The starting design is a nanobody that lies against a helical face of a bacterial plasmid stabilization protein.

Target: MPQIELHPEAAIEVEETVSWYEEKVKGLGLEFLNEFENVLQKITHSPNFWLKYKFGTYRFFLHRFPYAVIYRKGKKKVQVIAVMHLHRKPFYWKRR

Starting nanobody: EVQLVESGGGLVQPGGSLRLSCAASGGTSSTLAMGWFRQAPGKEREFVAAIYPKNGGTAYADSVKGRFTISADNSKNTAYLQMNSLKPEDTAVYYCAKRPSVLNKDWGQGTLVTVSS

Numbering runs sequentially along each chain, not by an antibody scheme. The binder's CDR2 covers target V18, E22, K26 and L30, while CDR1 touches E15. CDR3 lies over target L33, F36 and E37 and reaches I4, L6 and L40. Every structure and outcome here is a computed prediction, and none is a laboratory measurement. Each round makes swaps in the binder, starting from the parent, the best design so far.

## Round 1: CDR3

What does R99S+S101N+L103W do, given that R99 forms a salt bridge with target E37, S101 hydrogen-bonds to it, and L103 touches I4 and L6?

The score is about level, so the parent stays. The binder shifts: S99 and N101 only graze the target, while W103 settles on L33 and E37. New contacts may offset the lost bonds.

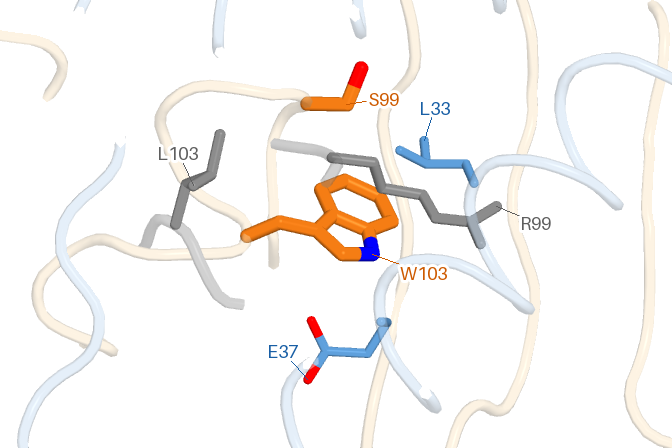
L103W and R99S near target L33 and E37, with old side chains gray, new ones orange and target residues blue. These views use one predicted model apiece and draw its polar contacts as dashes; the text follows the consensus of the predictions, so the two can differ.

## Round 2: Position 102

V102 rests on target I4 and L40. How does V102P fare?

It is superior by the score and becomes the parent. Proline keeps L40 and trades I4 for E37. Its ring restricts the backbone, which may suit this loop.

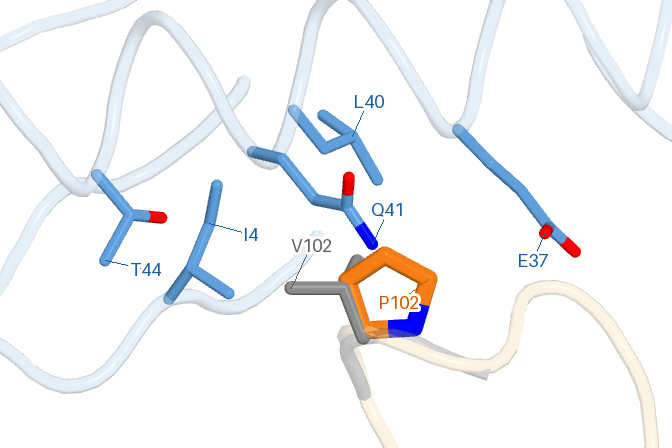
V102P among target I4, E37, L40, Q41 and T44.

## Round 3: Position 100

What comes of P100D, where proline lies against target L33 and F36?

The score hardly moves, and the parent is kept. Aspartate finds no lasting contact, but the binder shifts and P102 reaches L6, A11 and V14, perhaps compensating.

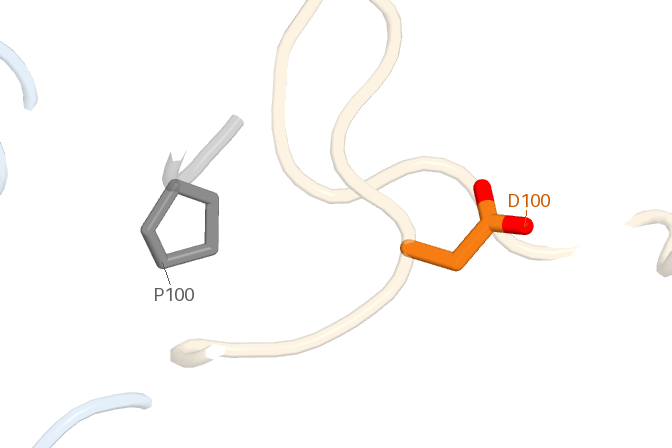
The site of P100D, with no target residue close enough to draw.

## Round 4: Across the loops

L32 touches target E15 and V18, Y52 covers V18, E22 and L30, and K105 hydrogen-bonds to Q3. What about L32W+Y52R+K105V?

This design is far superior by the score and takes over as parent. W32 spans V18, L30 and L33, R52 forms a salt bridge with E22, and V105 has no stable contact. The pose shifts, bringing P102 onto E15 and V18, and L103 onto A11. A broad ring on hydrophobic residues beside a charge pair plausibly helps, though the swaps share the credit.

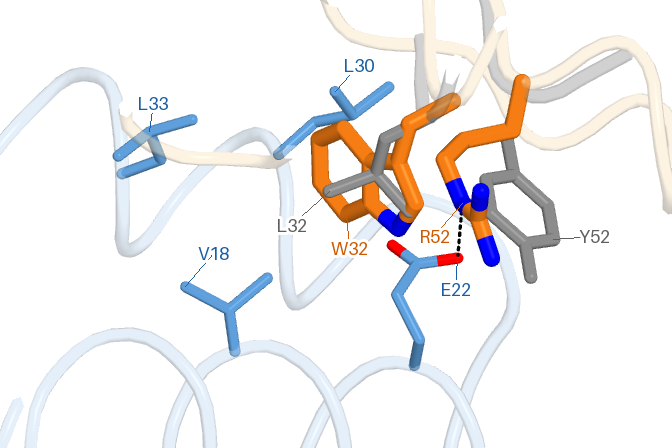
L32W and Y52R with target V18, E22, L30 and L33.

## Round 5: Leucine at 102

With P102 now on target E15 and V18, how does P102L compare?

By the score it is inferior. Leucine keeps both contacts and adds L33, but binder L103 loses target L6. The longer side chain may displace its neighbor.

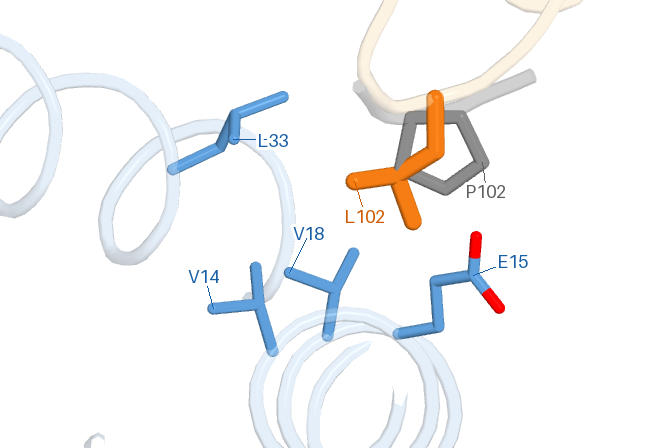
P102L beside target V14, E15, V18 and L33.

## Round 6: Tyrosine at 102

What does P102Y make of the same site on target E15 and V18?

The result is far inferior by the score. Tyrosine lies on L6, F36 and L40 instead, and binder L103 loses V14 and E15. The ring seems too large for proline's spot.

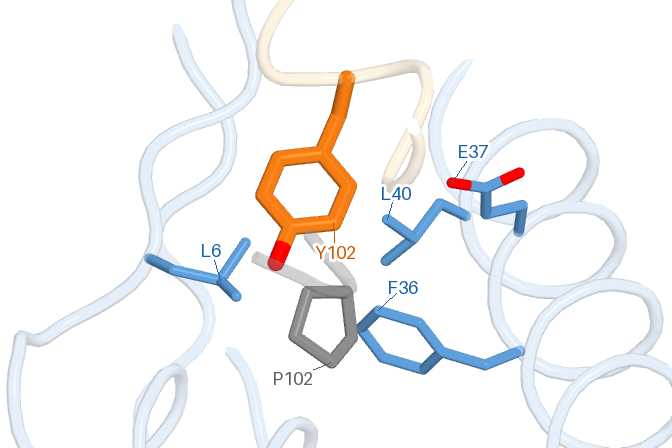
P102Y with target L6, F36, E37 and L40.

## Round 7: CDR2 and CDR3

R52 pairs with target E22, R99 pairs with E37, and P102 touches E15 and V18. What follows from R52F+R99Y+P102V?

The score rates it far inferior. F52 lies on V18, E22 and L30, Y99 hydrogen-bonds to E37, and V102 touches V14 and E15. Both salt bridges are gone, a likely cost, although no single swap is isolated here.

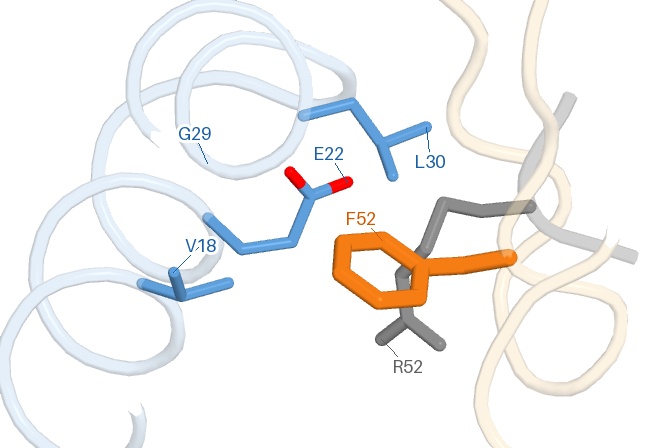
R52F near target V18, E22, G29 and L30.

## Round 8: Positions 55, 58 and 99

How does N55S+T58L+R99K do, when N55 hydrogen-bonds to target E22 and K26, T58 grazes G27 and L30, and R99 pairs with E37?

It comes out inferior by the score. K99 preserves the salt bridge and L58 makes only glancing contact. S55 keeps the backbone bond to K26 but misses E22, which may contribute to the drop.

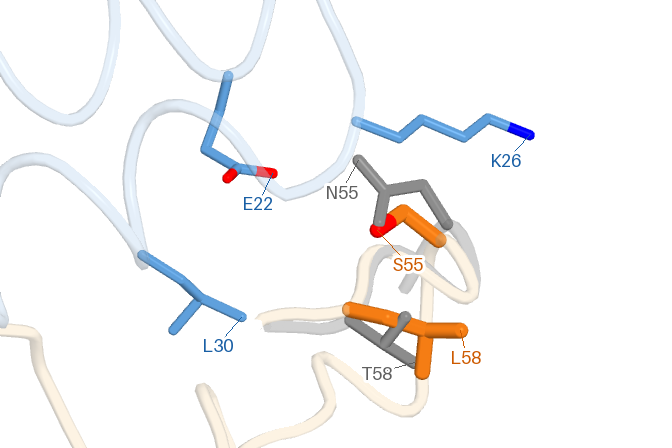
N55S and T58L near target E22, K26 and L30.

## Round 9: Position 52

R52 lies on target L30 and pairs with E22. What does R52F do alone?

Against the parent, it is far inferior by the score. Phenylalanine touches both residues but cannot form the salt bridge, and binder P102 loses V18. The positive charge appears to matter.

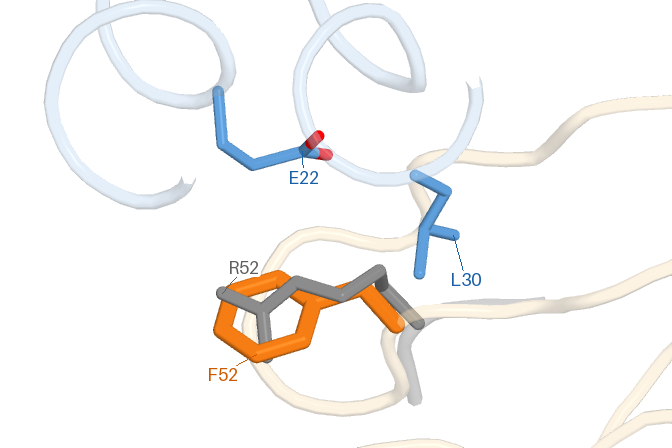
R52F against target E22 and L30.

## Round 10: Position 99

What happens with R99M, where arginine rests on target L33 and pairs with E37?

The variant proves far inferior by the score. Methionine is long but uncharged, so the salt bridge goes, and it only brushes L33. This pose seems to depend on the pairing, whereas the variant in round 1 shifted and found other contacts.

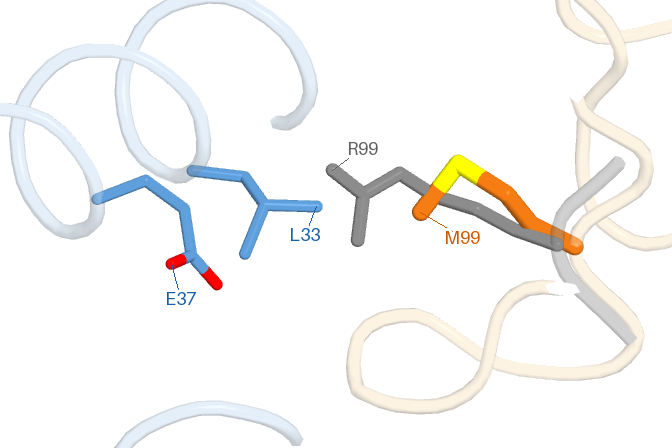
R99M beside target L33 and E37.

## Round 11: Positions 32, 59 and 101

W32 covers target V18, L30 and L33, A59 touches L30, and S101 has no lasting contact. Where does W32M+A59F+S101H land?

Far inferior by the score, it yields no reliable pose. Losing the broad ring or crowding L30 could be responsible, but there are no trustworthy contacts to tell.

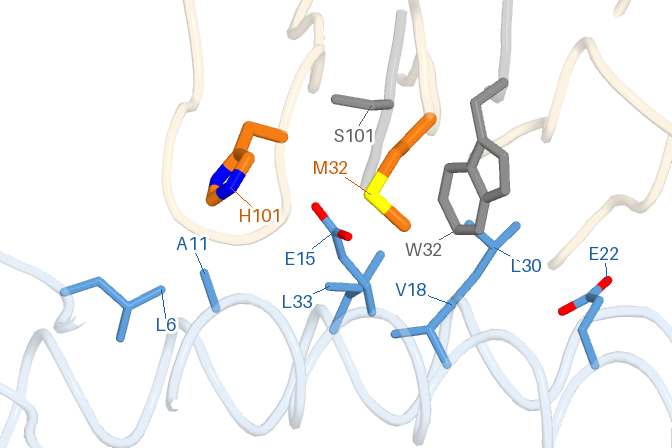
W32M and S101H with target residues including E15, V18, L30 and L33.

## Round 12: CDR2

What is the effect of I51D+G57D+A59R, given that I51 grazes target L30, G57 grazes K26, G27 and L30, and A59 rests on L30?

By the score this is far inferior, and its placement is uncertain. Three charges near hydrophobic L30 may be hard to accommodate, and I51D could also disturb the nanobody's fold.

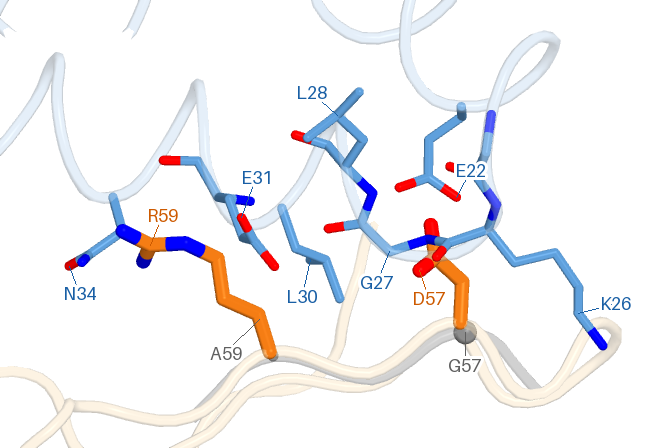
A59R and G57D near target K26, G27, L30 and E31.

## Round 13: Positions 33, 52 and 101

A33 brushes target L30, R52 pairs with E22, and S101 holds no steady contact. How does A33V+R52K+S101D turn out?

The score finds it far inferior. V33 reaches L30 and L33 while binder W32 loses L30, and D101 stays unengaged. K52 touches E22 without a salt bridge, so charge alone may not suffice, though crowding by valine could also be at fault.

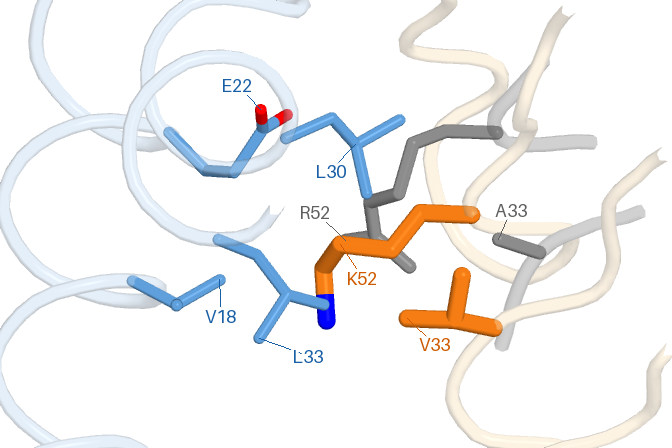
R52K and A33V with target V18, E22, L30 and L33.

## Round 14: Positions 32, 52 and 102

What does W32R+R52K+P102L bring, with W32 on target V18, L30 and L33, R52 paired with E22, and P102 on E15 and V18?

It ranks far inferior by the score, with no dependable pose. A charge on the hydrophobic patch is one suspect, but P102L already costs something alone.

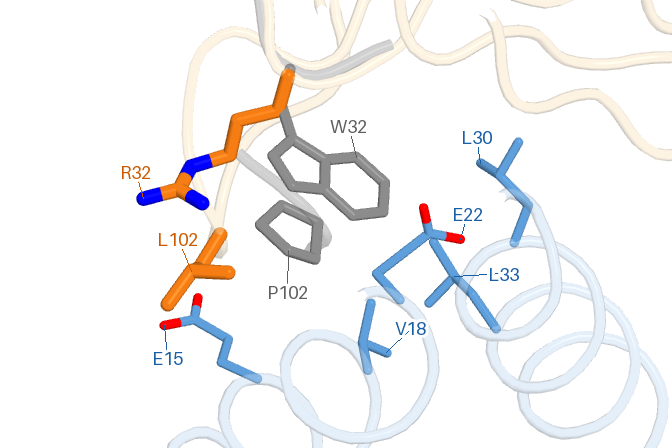
P102L and W32R near target E15, V18, L30 and L33.

## Round 15: Valine at 102

Proline sits on target E15 and V18. How does the reversal P102V compare?

The two are about even by the score, and the parent remains. Valine holds both contacts and adds L33. In this pose, compactness apparently counts for more than proline's rigidity.

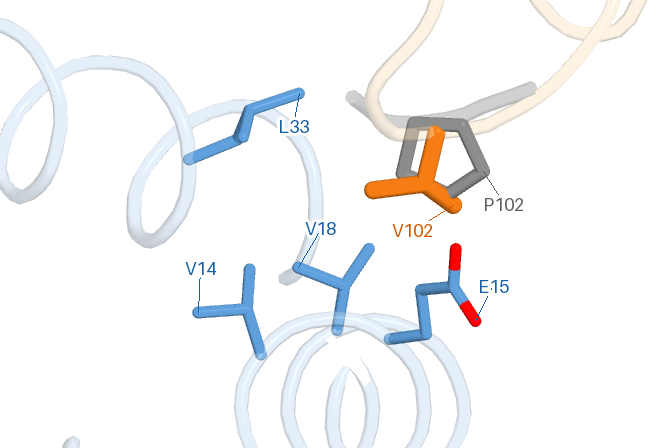
P102V beside target V14, E15, V18 and L33.

## Round 16: Position 103

L103 nestles among target L6, A11, V14 and E15. What does L103F do there?

This swap is far inferior by the score. Phenylalanine touches the same residues, but binder P102 loses E15 and V18. The bulkier ring probably pushes the adjoining loop away.

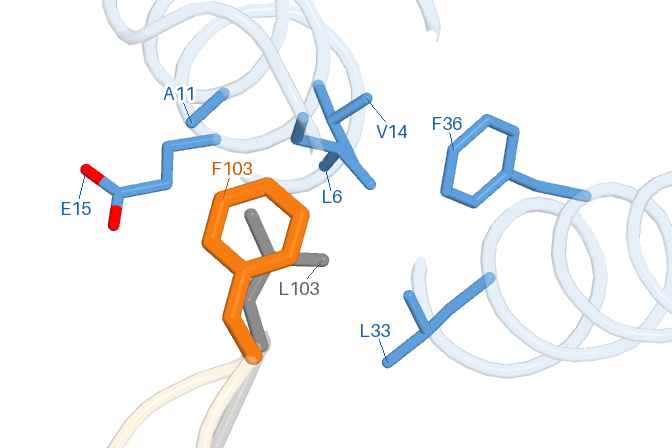
L103F among target L6, A11, V14, E15, L33 and F36.

## Round 17: Position 55

What results from N55L, where asparagine hydrogen-bonds to target E22 and, through the backbone, to K26?

Leucine is far inferior by the score. Both bonds vanish, it merely skims K26, and binder P102 loses V18. Leucine is similar in size but lacks the amide, which suggests that this site needs polarity.

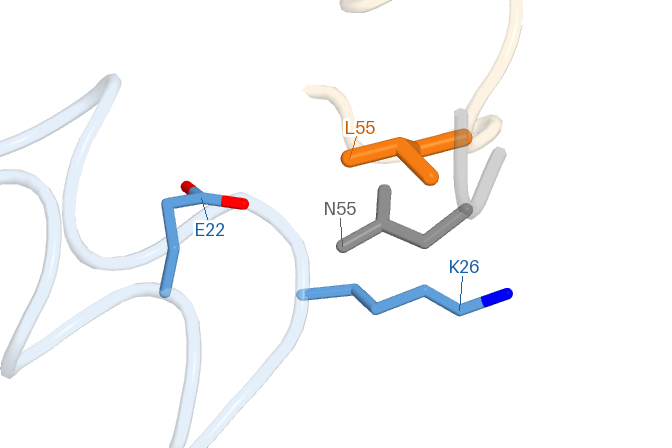
N55L near target E22 and K26.

## What the target wants

The best design comes from round 4 and carries L32W+Y52R+V102P+K105V. It is far superior to the start by the score, with a confidently predicted interface.

Final nanobody: EVQLVESGGGLVQPGGSLRLSCAASGGTSSTWAMGWFRQAPGKEREFVAAIRPKNGGTAYADSVKGRFTISADNSKNTAYLQMNSLKPEDTAVYYCAKRPSPLNVDWGQGTLVTVSS

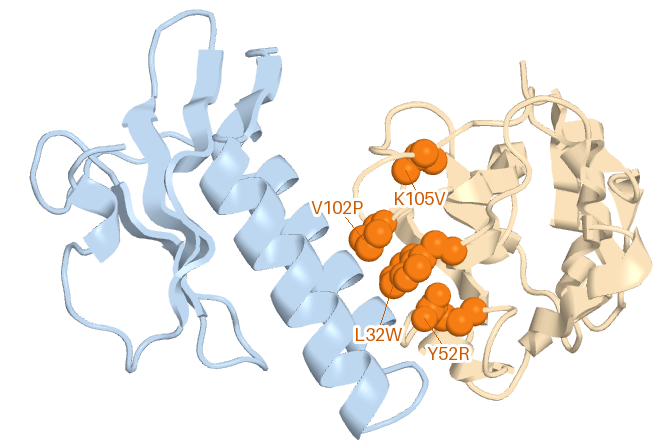
The whole final complex, with the target pale blue, the binder pale orange and side chains that differ from the start as orange spheres.

The predictions favor hydrophobic packing flanked by polar anchors. Binder W32 supplies a broad ring over target V18, L30 and L33, although it is never tested alone. Arginines at 52 and 99 pair with target E22 and E37, and N55 adds hydrogen bonds to E22 and K26. Position 102 suits a compact proline or valine against E15 and V18, and 103 suits leucine against L6, A11 and V14. The framework also takes part, with binder E44 bonding to target Q41 and H45, and F47 resting on N34.

In this pose, the predictions argue against hydrophobic replacements at 52, 55 and 99, and against extra bulk at 102 or 103. More tentatively, since the evidence comes from combined swaps, they favor keeping binder A33 and A59 small and new charges away from target L30.